# A minibinder on the sheet edge of Elongin-B

The binder covers an edge of the β-sheet of Elongin-B, together with the adjoining sheet face, the end of a helix and a nearby loop. This surface mixes exposed backbone, hydrophobic side chains and scattered charges. The structures and binding effects described here may be plausible, but all are computed and none is measured.

Target sequence: MDVFLMIRRHKTTIFTDAKESSTVFELKRIVEGILKRPPEEQRLYKDDQLLDDGKTLGECGFTSQTARPQAPATVGLAFRAALAVLELTL

Starting binder, 94 residues: GEESIILESNGVKFRLRMRYEVPNVVLRGLRAELVPDDKDPDKLVHKVTGLIRNKAKDTIVEILAVDETGQQETIIVILKDIQTLTIIVYLDAN

A model of the two together, with the target as the first chain:
């Protein structure tokens, strides 16, 4: 079953589809290919709830009935503060 | 990319421009309507429908949206198969 998503951060929106059975981590890999930030720097949210990497999108509440092509569901995206830069300062 | 289109809904105009040319993908047949933002119903956003994609492999299309006030948004669409897509442009239309 496909779910249709808007992954949103600031003034950037990524429109993509994914399998309901795919994981949050796999979605982070898609984001990595586009925005060039590795999954460990990413936080994904449904509404205000942080999503766990090992959960499927369906387990997070994204279903083919609620995340439709004509009405995609929103996934919030935040990046951690430049973790590589912080590590270099230590 | 020189492919751009001006869209209007209820007198509110904005421009969409592909950042890079993508073979067999053009900004045609796009329509815009104002809809309430699902997170803030006091805000109106542009719901844009349409996009024709080719039969090639997954294609990433990057679109820059700019309104008359200079607000900008980057929209990235992953086109997989021939289909009509719906995108939401979050330029504040109020």
């Amino acid at each position: 079953m496909d779910v249709f998503l808007m992954i949103r951060r600031h003034k950037t929106t990524i429109f993509t589809d994914a399998k309901e059975s795919s994981t949050v981590f796999e979605l982070k890999r898609i984001v990595e290919g586009i925005l060039k930030r590795p999954p460990e720097e990413q936080r994904l949210y449904k509404d205000d709830q942080l999503l766990d990497d090992g959960k499927t999108l369906g387990e997070c509440g994204f279903t083919s009935q609620t995340a439709r092509p004509q009405a995609p569901a929103t996934v919030g995206l935040a990046f951690r503060a430049a973790l590589a830069v912080l590590e270099l300062t230590l | 990319g020189e492919e751009s289109i001006i869209l209007e809904s209820n007198g509110v105009k904005f421009r969409l421009r592909m950042r890079y040319e993508v073979p067999n993908v053009v900004l045609r047949g796009l329509r815009a309507e104002l809809v309430p933002d699902d997170k803030d119903p006091d805000k109106l956003v542009h719901k844009v429908t349409g996009l024709i994609r080719n039969k090639a492999k997954d294609t990433i299309v990057e679109i820059l949206a700019v309104d008359e006030t200079g607000q900008q948004e980057t929209i990235i669409v992953i086109l997989k198969d021939i289909q009509t897509l719906t995108i939401i442009v979050y330029l504040d239309a109020n």

In the starting model, binder strand 7 pairs with the target backbone from Lys11 to Phe15, while strand 8 lies across the target's Met6, Arg8, Phe15 and Gln70. Each variant is made from the best design so far and compared with it. Mutations always refer to the binder.

## 1. Asp40Lys and Ile78Pro

Asp40 is a loop residue with no steady target contact. Ile78, in strand 7, hydrogen-bonds backbone to backbone with the target's Phe15 and rests against Thr16 and Ile34. The variant shows a large predicted loss, and no reliable complex emerges. Proline lacks an amide hydrogen and distorts strands, so broken pairing is the likely cause, although the mutations are not separated.

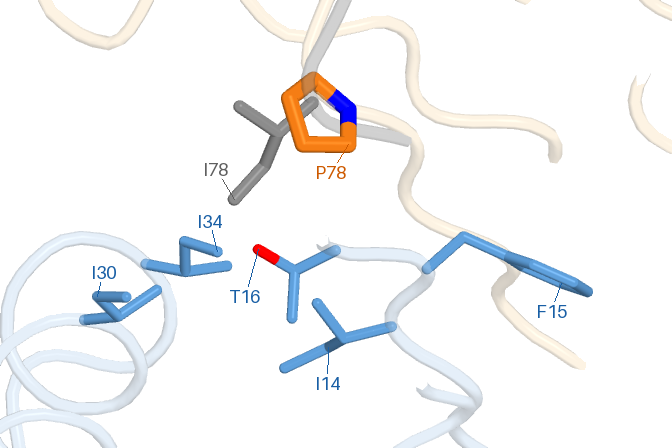
Ile78Pro near target Phe15, Thr16 and Ile34, with the old side chain gray, the new one orange and target residues blue. Here and below, any dashes link polar atoms that lie close in one sampled model; the text counts only contacts that most of the models share.

## 2. Gln72Asn

Gln72, early in strand 7, only grazes the target's Lys11. Computed binding is essentially unchanged, and the starting design stays. Asparagine makes the same glancing contact, which suggests that the length of this amide side chain matters little.

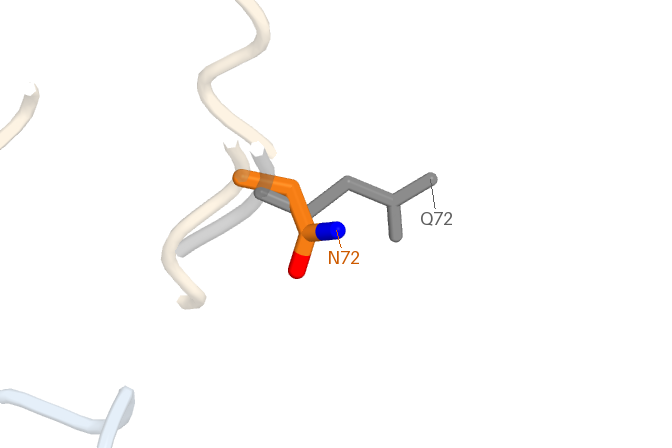
Gln72Asn, with no target residue close enough to be drawn.

## 3. Ile76Leu and Thr86Tyr

Ile76 pairs with the backbone of target Thr13 and Phe15, and its side chain meets Ile14 and Ile34. Thr86, in strand 8, leans on target Gln70. The variant ranks far worse and cannot be placed on the target with confidence. Altered packing at 76 or crowding by the ring at 86 could be responsible, but no contacts are available to decide.

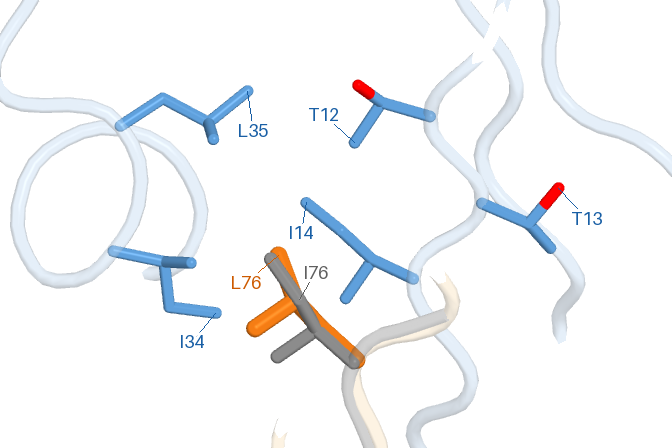
Ile76Leu beside target Thr12, Ile14, Ile34 and Leu35.

## 4. Thr74Val and Ile87Ser

Thr74 makes backbone hydrogen bonds to target Lys11 and Thr13, and Ile87, in strand 8, lies against Phe15. The variant is predicted to bind more weakly. Val74 keeps the pairing, but Ser87 contacts target Gln70 instead of Phe15. Binder Ile75 also loses Phe15, and Ile88 loses Met6. The small, polar serine probably loosens the hydrophobic cluster around the ring.

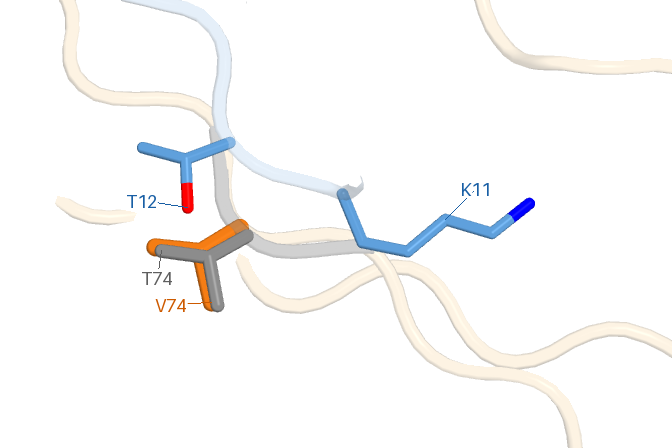
Thr74Val next to target Lys11 and Thr12.

## 5. Asp38Val and Ile88Leu

Asp38 sits in a loop without lasting target contact, while Ile88, in strand 8, rests on target Met6. Computed binding goes down. Val38 makes no steady contact either, and Leu88 only brushes Met6 and its surroundings. Binder Ile75 loses target Phe15, and Tyr90 loses Arg8. Leucine branches farther from the backbone and may fit less snugly, though an effect of Val38 cannot be excluded.

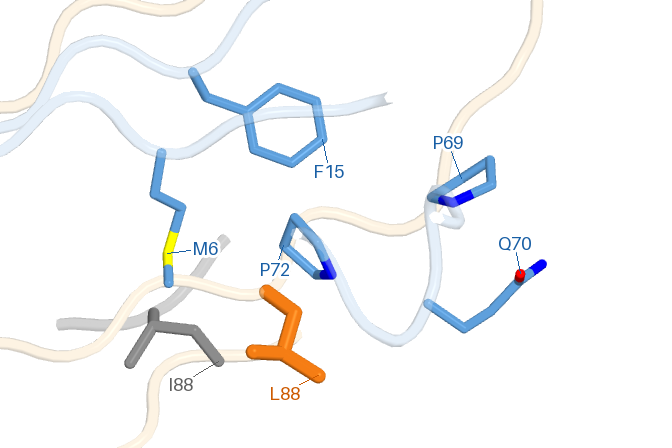
Ile88Leu among target Met6, Phe15, Pro69, Gln70 and Pro72.

## 6. Glu73Asp and Val77Thr

Both positions are in strand 7, where Glu73 lies along target Lys11 and Val77 against Phe15. The variant comes out far behind in the prediction, with no dependable binding geometry. Aspartate is shorter and a poor strand former, and threonine would bring a hydroxyl into a hydrophobic contact. Either could explain the result.

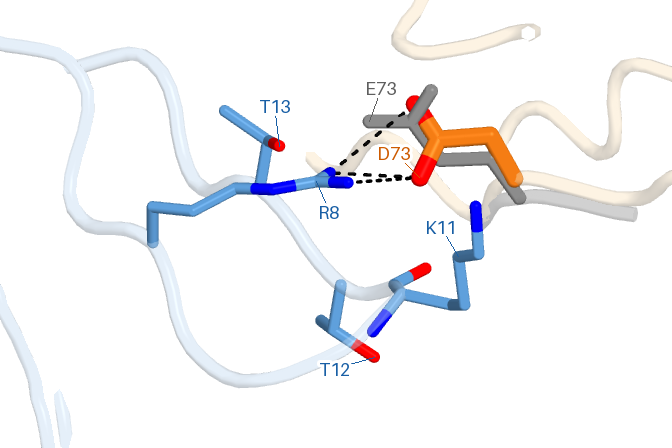
Glu73Asp near target Arg8, Lys11, Thr12 and Thr13.

## 7. Gln71Glu and Glu73Tyr

Gln71, near the start of strand 7, skims target Lys11, and Glu73 sits against the same lysine. The variant gives a predicted gain and becomes the best design so far. Glu71 now forms a salt bridge with Lys11 and lies along it, as does Tyr73. The pair plausibly suits both parts of a lysine, with a carboxylate for its charged tip and a ring for its hydrocarbon stem.

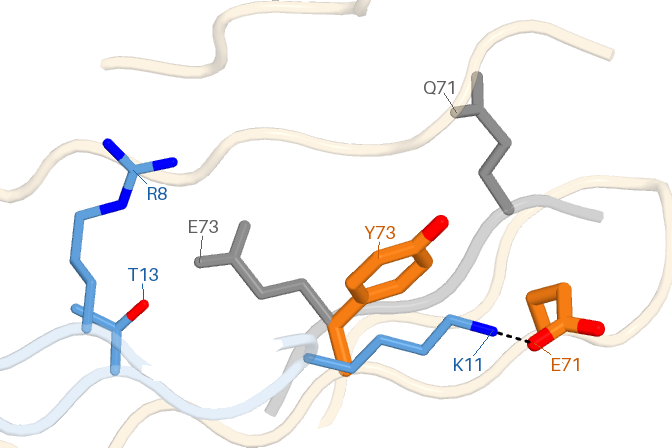
Glu73Tyr and Gln71Glu with target Arg8, Lys11 and Thr13.

## 8. Gln72Asn and Ile87Arg

Gln72 has only its light touch on target Lys11, whereas Ile87 helps cover Phe15. The variant is predicted to bind much more weakly. Arg87 still reaches Phe15, and binder Tyr90 gains Met6, but Ile75 leaves the ring and Thr86 loses its hydrogen bonds to target Pro69 and Gln70. Gln72Asn alone made no difference in variant 2, so the long, charged arginine is the probable cause.

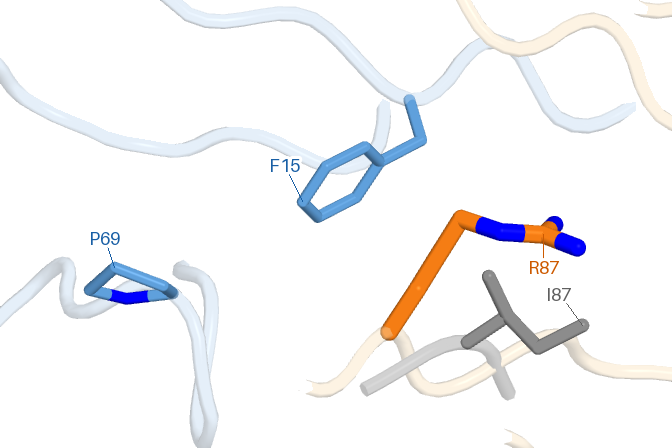
Ile87Arg beside target Phe15 and Pro69.

## 9. Leu79Arg and Ile88Val

Leu79, at the end of strand 7, is in marginal contact with target Asp17, and Ile88 covers Met6. Computed binding goes down sharply, and the model finds no convincing arrangement of the two proteins. Valine offers less surface to Met6, and arginine may disturb the end of the strand, but their effects cannot be told apart here.

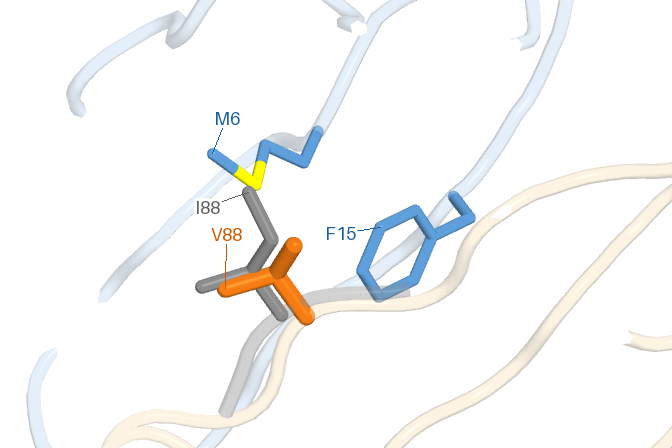
Ile88Val near target Met6 and Phe15.

## 10. Glu71Lys and Leu79Arg

Glu71 holds the salt bridge to target Lys11, and Leu79 lies at the fringe of Asp17. The result is a large predicted loss. Lys71 still touches Lys11, but like charges replace the bridge, and Arg79 merely grazes target Phe4 and Asp17. Elsewhere, binder Asp37 gains a salt bridge to Arg8 while Lys39 loses one to Asp48. The charge reversal probably hurts, yet Leu79Arg, shared with variant 9, is also suspect.

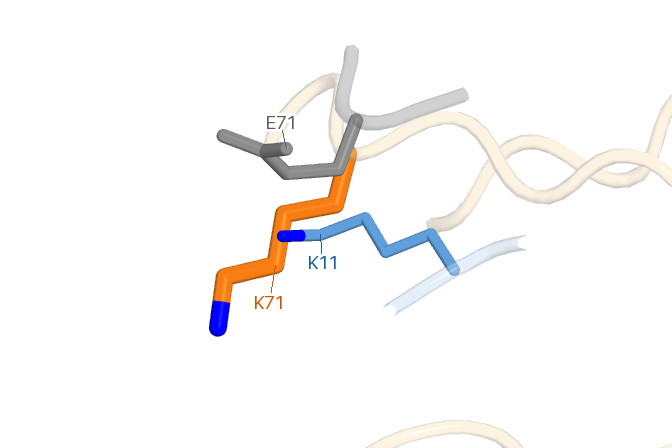
Glu71Lys next to target Lys11.

## 11. Glu62Arg

Glu62 lies in strand 6 and has no persistent contact with the target. The variant ranks better, so Arg62 is carried forward. The arginine just reaches target Ile34, while binder Thr74 gains contact with Thr12 and Leu85 loses Phe15. These small shifts do not clearly explain the improvement.

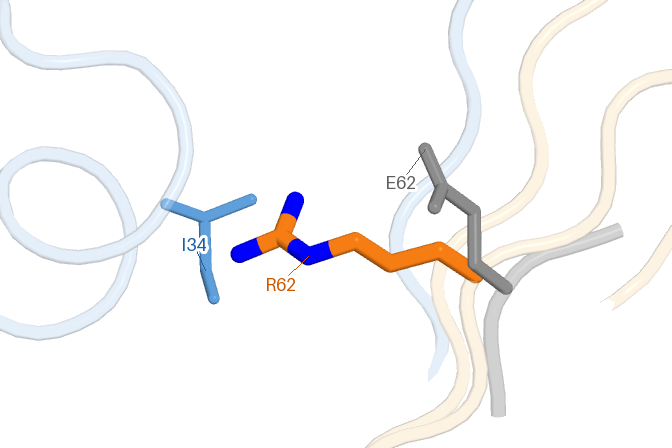
Glu62Arg near target Ile34.

## 12. Ile76Tyr and Asp92Gln

Ile76 faces target Ile14 and Ile34 from the paired strand, and Asp92, in strand 8, forms a salt bridge with Lys11. The variant comes out level in the prediction and is not kept. Tyr76 preserves the pairing and extends its contacts to target Thr12 and Leu35, while Gln92 gives up the bridge. There appears to be room for a ring at 76, and a gain there may be masking a loss at 92.

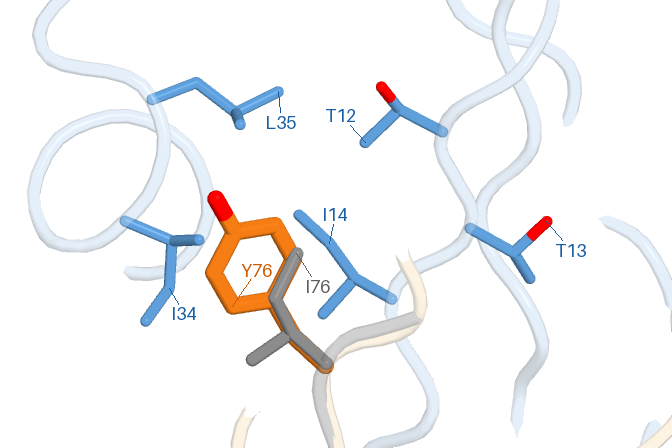
Ile76Tyr among target Thr12, Thr13, Ile14, Ile34 and Leu35.

## 13. Val77Ala

Val77 presses against target Phe15 from strand 7. The variant is predicted to bind more weakly. Alanine hardly reaches the ring, and since nothing else is mutated, the loss belongs to this position. Valine probably supplies both hydrophobic contact and a preference for strand geometry.

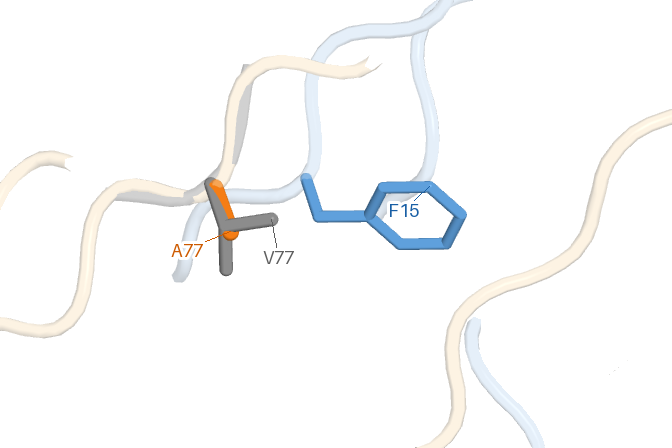
Val77Ala beside target Phe15.

## 14. Ile88Val and Tyr90Trp

In strand 8, Ile88 contacts target Met6 and Tyr90 lies against Arg8. The variant ranks about the same, and neither mutation is retained. Val88 only skims Met6 and Phe15, whereas Trp90 spans both Met6 and Arg8. Binder Asp92 loses its bridge to Lys11. The larger ring may make up for the smaller valine.

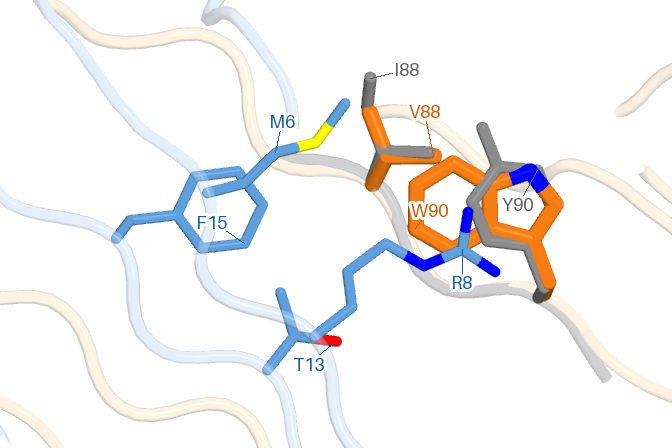
Ile88Val and Tyr90Trp with target Met6, Arg8, Thr13 and Phe15.

## 15. Tyr73Glu

This mutation restores the starting residue where Tyr73 flanks target Lys11. The variant comes out behind in the prediction. Glu73 still touches Lys11, but binder Thr74 loses Thr12 and Asp92 loses its salt bridge. Tyrosine therefore contributes in its own right, perhaps because a broad ring seats this end of the strand better than another acid does.

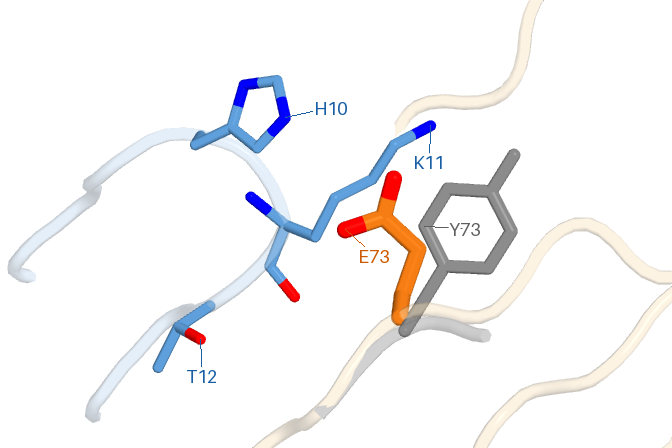
Tyr73Glu near target His10, Lys11 and Thr12.

## 16. Ile76Glu and Leu85Phe

Ile76 occupies the hydrophobic patch at target Ile14 and Ile34, and Leu85, in strand 8, touches Phe4 and Pro69. The predicted loss is large, and the binder's placement becomes uncertain. Burying a carboxylate between isoleucines would be costly, although the bulkier Phe85 may contribute too.

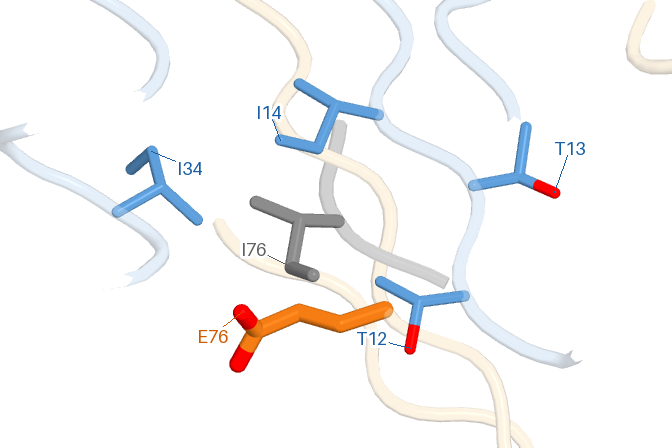
Ile76Glu, laid onto the earlier design's pose, near target Thr12, Ile14 and Ile34.

## 17. Phe14Arg and Leu85Gln

The binder's Phe14, in strand 2, makes no steady target contact, while Leu85 sits against target Phe4 and Pro69. The variant is predicted to bind more tightly and becomes the best design so far. Gln85 stays against Pro69 and adds a hydrogen bond to its backbone, although binder Asp92 loses its bridge to Lys11. The new bond is a plausible reason, but Arg14, still without steady contact, could act indirectly.

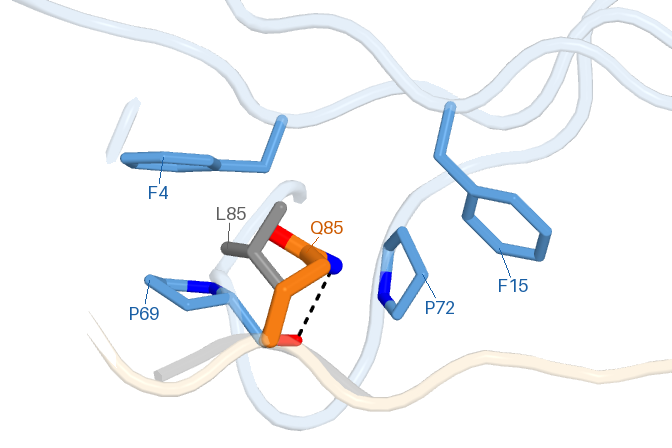
Leu85Gln among target Phe4, Phe15, Pro69 and Pro72.

## 18. Thr74Ala

Thr74 pairs through its backbone with target Lys11 and Thr13. Computed binding holds steady, and threonine stays. Ala74 keeps the hydrogen bonds and contacts target Thr12, which suggests that this position works mainly through its main chain.

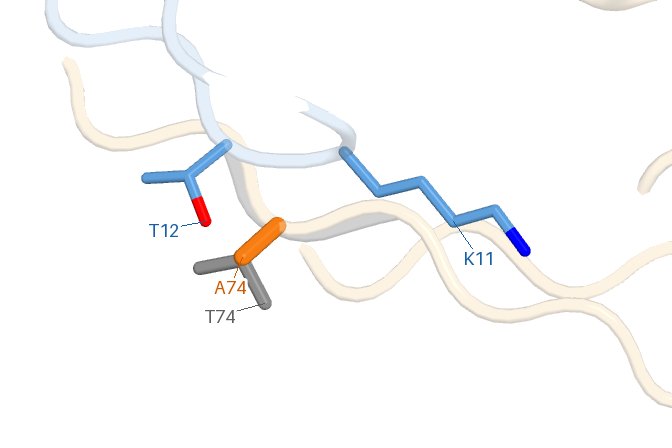
Thr74Ala next to target Lys11 and Thr12.

## What Elongin-B wants from a binder

The best design overall is variant 17, carrying Phe14Arg, Glu62Arg, Gln71Glu, Glu73Tyr and Leu85Gln. It ranks far better than the start, and its interface is predicted with confidence.

Final binder: GEESIILESNGVKRRLRMRYEVPNVVLRGLRAELVPDDKDPDKLVHKVTGLIRNKAKDTIVRILAVDETGEQYTIIVILKDIQTQTIIVYLDAN

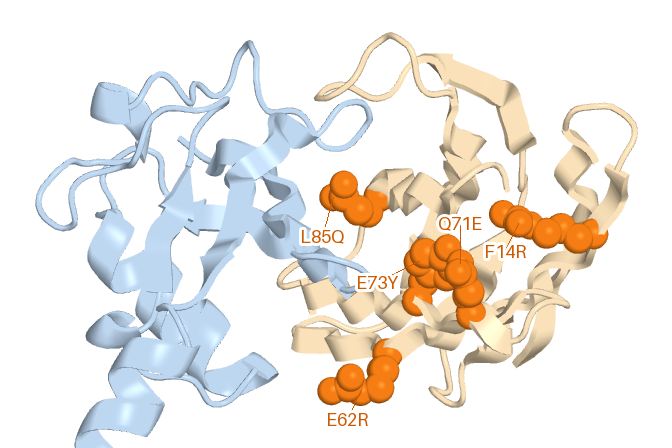
The final complex, with the target pale blue, the binder pale orange and side chains that differ from the start as orange spheres.

The predictions favor an unbroken strand pairing through binder positions 74, 76 and 78. The side chain at 74 can be small, while those at 76 and 78 meet the hydrophobic patch around target Ile34, where 76 accommodates isoleucine or tyrosine. Target Phe15 is best covered by branched hydrophobic residues at 75, 77 and 87, and Met6 and Arg8 by isoleucine at 88 and an aromatic ring at 90.

At the margins, the predictions favor glutamate at 71 and tyrosine at 73 around target Lys11, and Gln85 and Thr86 hydrogen-bonding to the Pro69–Gln70 loop. Arginine at 62 also helps, for unclear reasons.

Alanine at 77 and a return to glutamate at 73 each lower computed binding. On the less certain evidence of paired mutations, it is also best to avoid proline in the pairing strand, an acid at 76, polar or charged residues at 87, lysine at 71 and arginine at 79.